The starting design was an 86-residue minibinder against the Iron Transport-associated domain from Lachnospiraceae.

Target sequence: MKNKFVKKLAAVATVATMAMGMSVSAFAAAGDTTTLATNLYKDGKYNASAVDSNLSMGNGAVEDTTYVENSDGTYTVTLNFKSSFKAMGMKGYLKEVDVDTNQDGTFGNDDYEVVHLDGDSSKAVIGITFTTDSIPTINTKYDAKFSINVLNVMPVNAKGDIVILPGVTE

Starting design: DDGGYSADDYQELLDLPRGFWRRNPDKLRSIERLFRLLLQSVEREIRFLERNGLFKSDRHRRQFRQVARDVRRSYRAVAREIRRRQ

All structures here were predicted, and changes in binding came from a computational assessment of those interfaces, not from measurements.

Two binder helices lay against a methionine-rich patch of target strands and loops. From helix 1, Tyr10 and Leu13 met target Met88, while Leu16, Pro17 and Phe20 covered target Met154 and Val156. From helix 2, Leu34 and Leu37 rested on target Met90 and Leu151, with Leu38 and Ser41 beside Met88. The binder's N-terminal loop contributed Tyr5, and its Asp9 formed a salt bridge with target Lys42.

## Design 1: Y5F

With Y5F, predicted affinity fell sharply. In the binder's loop, Tyr5 had rested against target Ala87 and Met88, but the variant could not be placed reliably. Phenylalanine lacks only the hydroxyl, so that group seems to matter, although the contacts did not show why.

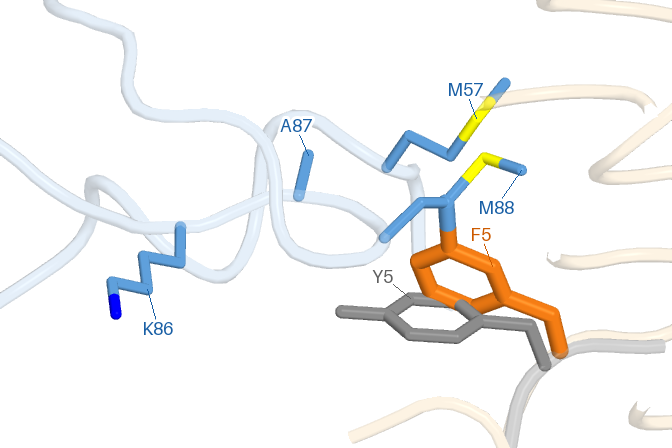
Y5F, with the old side chain in gray, the new one in orange, and target Met57, Lys86, Ala87 and Met88 in blue. Here and below, any dashes link polar atoms that lie close in one sampled model; the discussion ignores those that don't recur across predictions.

## Design 2: S6E/R44Y

S6E/R44Y left predicted affinity about the same and was not kept. Neither binder position, 6 in the loop or 44 in helix 2, touched the target consistently before or after. Elsewhere, binder Tyr5 gained target Met57 while Leu13 lost target Met90, possibly an even trade.

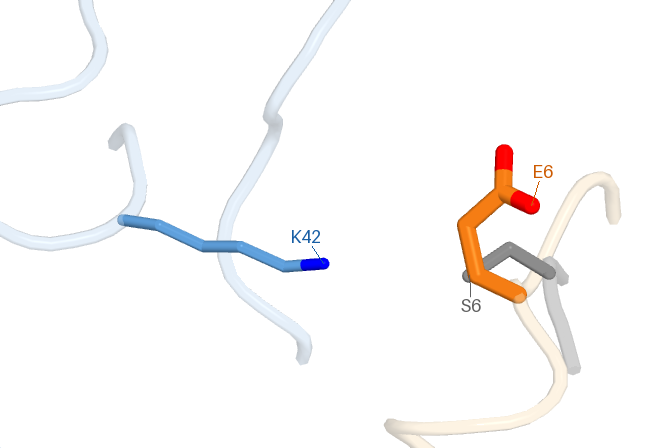
S6E, shown with target Lys42.

## Design 3: Y10R/S41R

The Y10R/S41R design underperformed badly in silico. Binder Tyr10 and Ser41 had flanked target Met88 from separate helices, and with arginines there no dependable complex emerged. Long, charged side chains probably suit that nonpolar neighbor poorly, though either replacement could have been responsible.

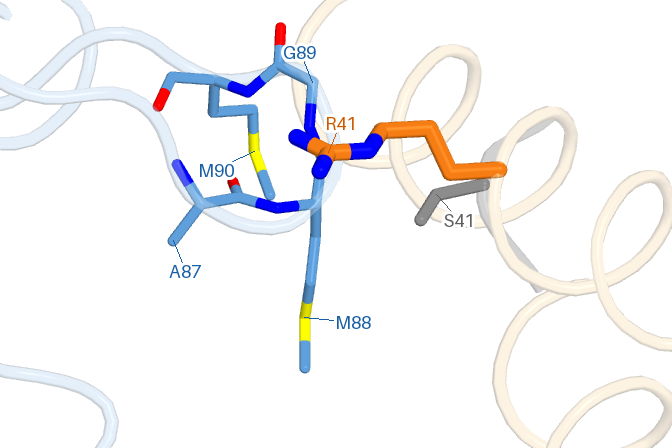
S41R laid onto the earlier pose, beside target Ala87, Met88, Gly89 and Met90.

## Design 4: Y5A

Y5A was predicted to bind far more weakly. Alanine removed the loop's ring from target Ala87 and Met88, and the binding mode became uncertain. Together with Y5F, this suggests that the position needs the whole tyrosine side chain.

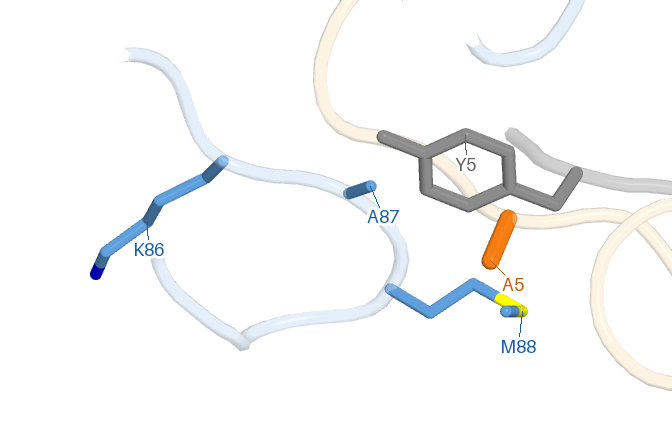
Y5A near target Lys86, Ala87 and Met88.

## Design 5: S41D

The predicted effect of S41D was neutral, so serine stayed. Aspartate in helix 2 retained the contact with target Met88 and added Gly89. Binder Leu38 also reached target Met90, while Asp9 lost target Met57. A short acidic side chain apparently fits here without adding much.

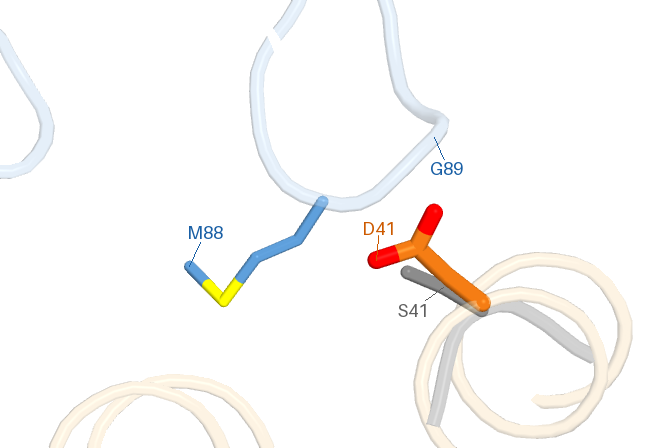
S41D beside target Met88 and Gly89.

## Design 6: R51D

Predicted affinity hardly moved with R51D, which was set aside. Neither side chain at this helix 2 position engaged the target, which probably explains why even a charge reversal was tolerated.

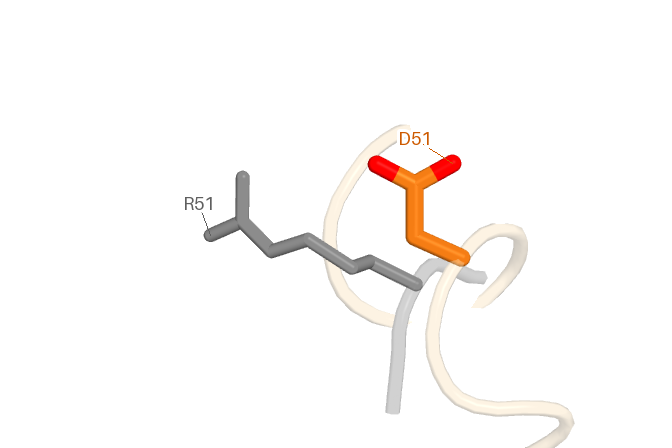
R51D, with no target residue near enough to draw.

## Design 7: L13M

L13M raised predicted affinity greatly and became the working design. Like the leucine before it, Met13 in helix 1 contacted target Met88 and Met90, so new partners did not explain the gain. Methionine is longer, unbranched and more flexible, and may have fitted more closely against the two target methionines.

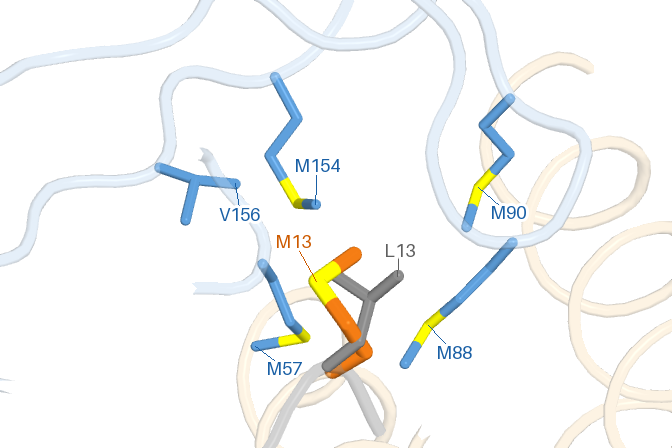
L13M among target Met57, Met88, Met90, Met154 and Val156.

## Design 8: S30G

Adding S30G gave higher predicted affinity, and the replacement was carried forward. Ser30 in helix 2 had leaned on target Val153. Glycine only grazed that valine, but the binder's neighboring Ile31 now reached it. Removing a small polar side chain may have made room for a better hydrophobic partner.

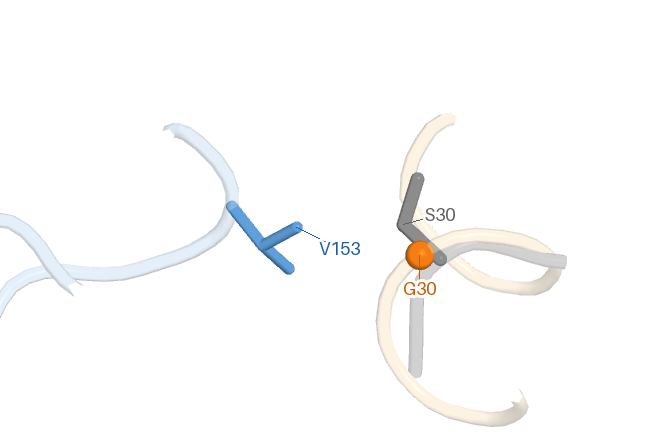
S30G next to target Val153.

## Design 9: G3D/E12V

G3D/E12V had a negative predicted effect and was dropped. Loop position 3 made no lasting contact either way. In helix 1, Val12 settled against target Met57, which Glu12 had only brushed, and binder Met13 reached it too.

However, binder Asp2, which by now engaged the target in the working design, lost its packing with target Lys86 and Met88 and its hydrogen bond to the Met88 backbone. That loss plausibly outweighed the new contacts.

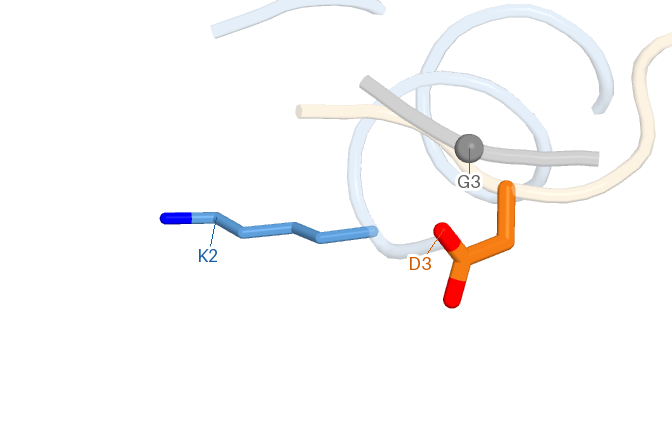
G3D, shown with target Lys2.

## Design 10: L16N/L37I

Predicted affinity was much lower for L16N/L37I. Leu16 in helix 1 had covered target Met154 and Val156, and Leu37 in helix 2 had covered target Met90 and Leu151. The variant found no convincing position. A polar amide and a beta-branched side chain could each disturb this packing, and the pair did not separate their effects.

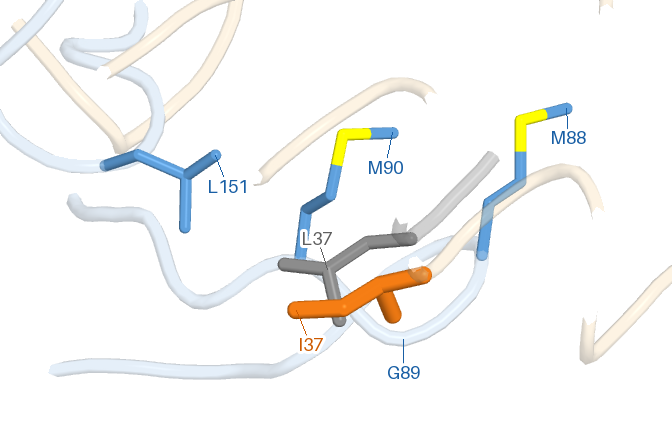
L37I laid onto the earlier pose, with target Met88, Gly89, Met90 and Leu151.

## Design 11: D2L/D9L

With D2L/D9L, the binder was predicted to bind much more weakly. Asp2 in the loop had hydrogen-bonded to the backbone of target Met88 and Gly89, and Asp9 in helix 1 had paired with target Lys42. Leucine side chains can do neither, which may be why the complex could no longer be modelled with confidence.

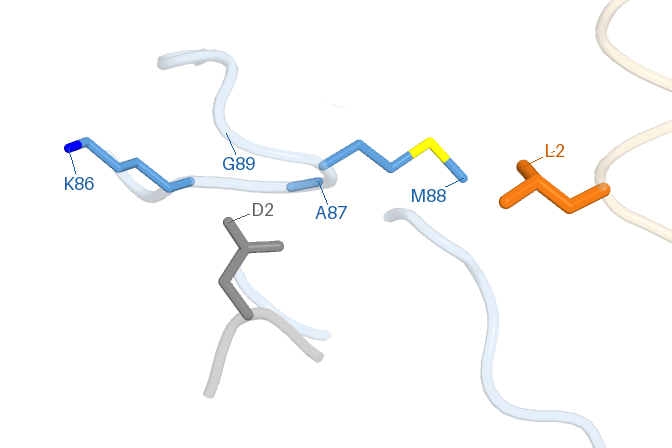
D2L laid onto the earlier pose, near target Lys86, Ala87, Met88 and Gly89.

## Design 12: L16H

The predicted effect of L16H was strongly negative. The helix 1 leucine had lain against target Met154 and Val156, whereas the histidine variant had no well-defined placement. A polar ring is probably a poor match for those hydrophobic side chains. By the same reasoning, L16N could have contributed to the loss in design 10.

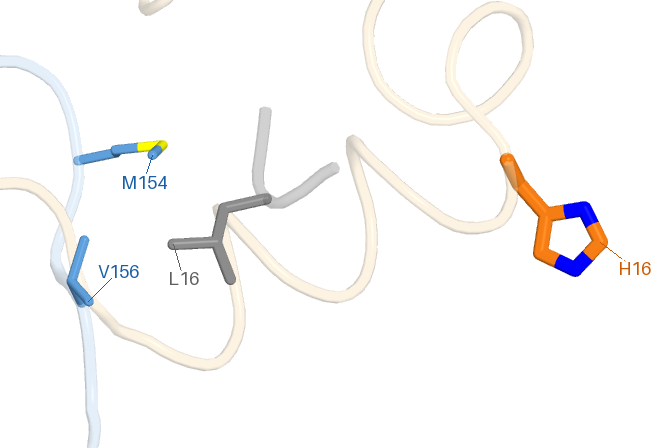
L16H laid onto the earlier pose, beside target Met154 and Val156.

## Design 13: F20V/L37T

F20V/L37T underperformed the working design in silico. Phe20 in helix 1 had spanned target Val153, Met154 and Pro155, but valine scarcely reached Met154. In helix 2, Thr37 kept target Met90 and exchanged Leu151 for Gly89. Binder Ile31 lost target Val153, although Lys27 gained a hydrogen bond to that valine's backbone. The smaller side chains seem to have given up more packing than the bond could repay.

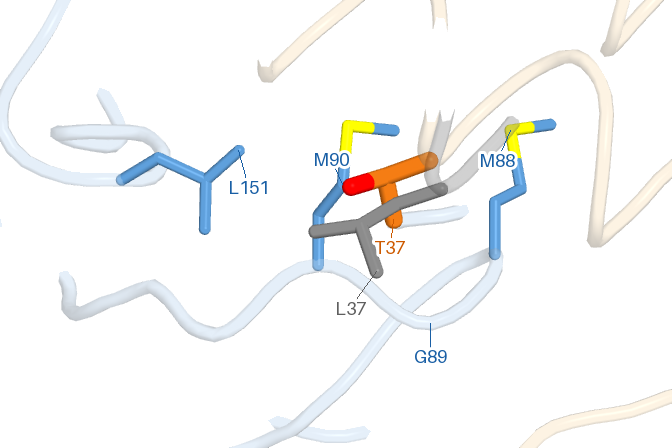
L37T with target Met88, Gly89, Met90 and Leu151.

## Design 14: D2P/D9Y

Predicted affinity fell steeply with D2P/D9Y. Proline lost the loop aspartate's contacts along target Lys86 to Gly89. In helix 1, Tyr9 gave up target Lys42 and Met57, instead touching target Leu55 and hydrogen-bonding to its backbone. The binder shifted, with Tyr5 leaving target Met57 and Phe20 leaving target Val153. As in design 11, at least one of the aspartates appeared important.

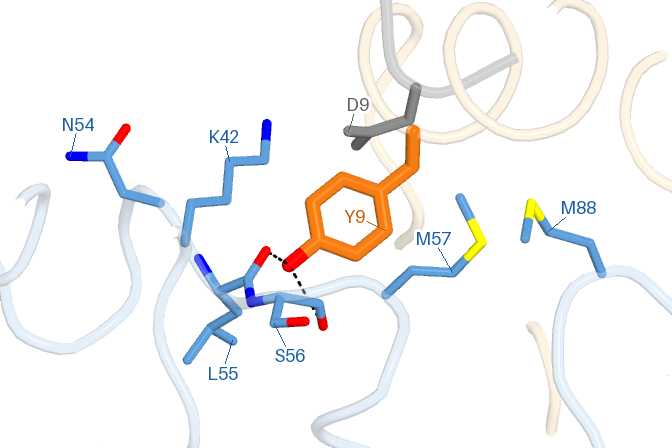
D9Y with target residues including Lys42, Leu55 and Met57.

## Design 15: Y10F/P17I

Y10F/P17I was predicted to bind more tightly, and both helix 1 replacements joined the working design. Their partners were unchanged: target Met88 for position 10 and target Met154 for position 17. Binder Glu12 gained target Met57 as Tyr5 lost it, and Ile31 left target Val153.

Phenylalanine may suit a nonpolar site better, while isoleucine offers more hydrophobic surface and restores the backbone NH that proline lacks. Neither was tried alone, so the credit belongs to the pair.

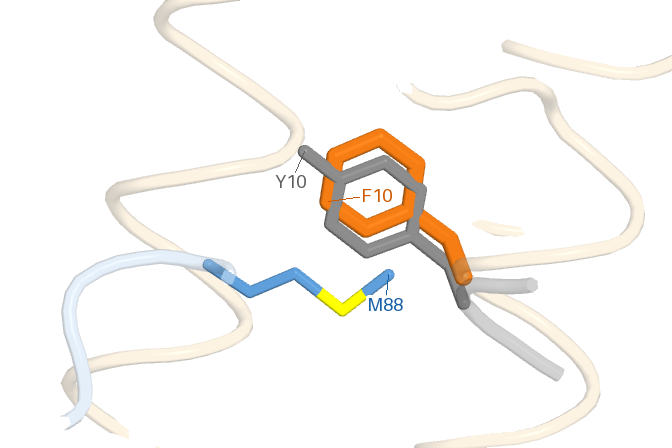
Y10F beside target Met88.

## Design 16: D1E

D1E made no appreciable difference to predicted affinity and was not adopted. The binder's first residue had no stable target contact as either acid, so the extra methylene presumably had little to act on.

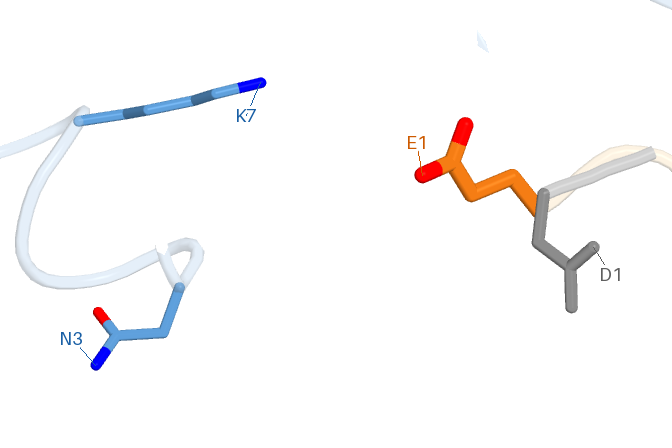
D1E, shown with target Asn3 and Lys7.

## Design 17: R33M

R33M performed about as well as the working design in silico, and arginine stayed. Both side chains reached from helix 2 to target Leu151, suggesting that arginine's aliphatic stem already supplied what methionine could. Binder Leu34 lost its own contact with Leu151 in the variant.

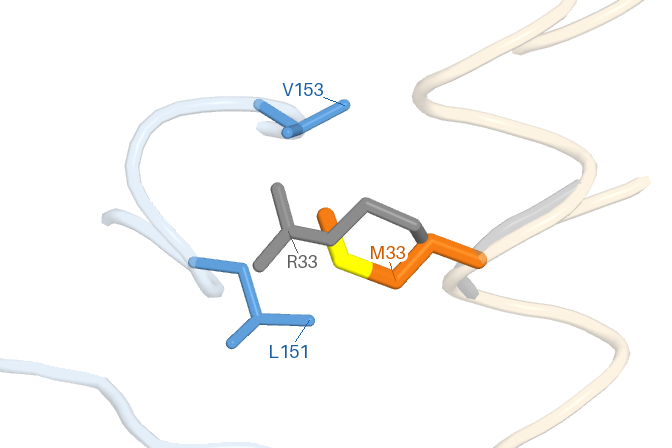
R33M near target Leu151 and Val153.

## The final design and what the target favors

The best design carried L13M/S30G/Y10F/P17I. It had a confidently modelled interface and much higher predicted affinity than the start.

Final sequence: DDGGYSADDFQEMLDLIRGFWRRNPDKLRGIERLFRLLLQSVEREIRFLERNGLFKSDRHRRQFRQVARDVRRSYRAVAREIRRRQ

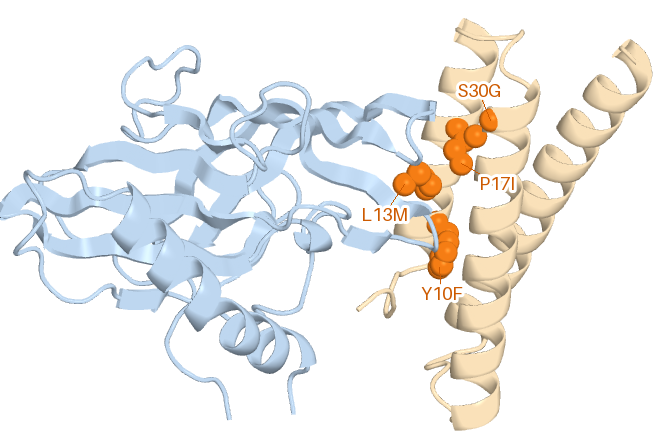
The final complex, with the target in pale blue, the binder in pale orange and side chains that differ from the start as orange spheres.

The predictions favor close hydrophobic packing around target Met88, Met90 and Met154. Flexible methionine at binder position 13 gave the largest gain, and Phe10 with Ile17 helped as a pair. Leu16, Phe20, Leu34, Leu37 and Leu38 completed the nonpolar face, while glycine was preferred to serine at position 30, next to target Val153.

They also favor keeping particular polar groups on the binder: tyrosine at position 5, Asp2 against the target backbone at Met88 and Gly89, and Asp9 opposite target Lys42. The two aspartates were only ever replaced together. Binder positions 1, 6, 33, 44 and 51 tolerated the replacements tried, and position 41 accepted aspartate.

On these predictions, the things to avoid in the binder are trimming Tyr5, putting a polar residue at 16, shrinking 20 and 37 together, placing arginines at both 10 and 41, and giving up the aspartates' polar contacts for extra hydrophobic surface.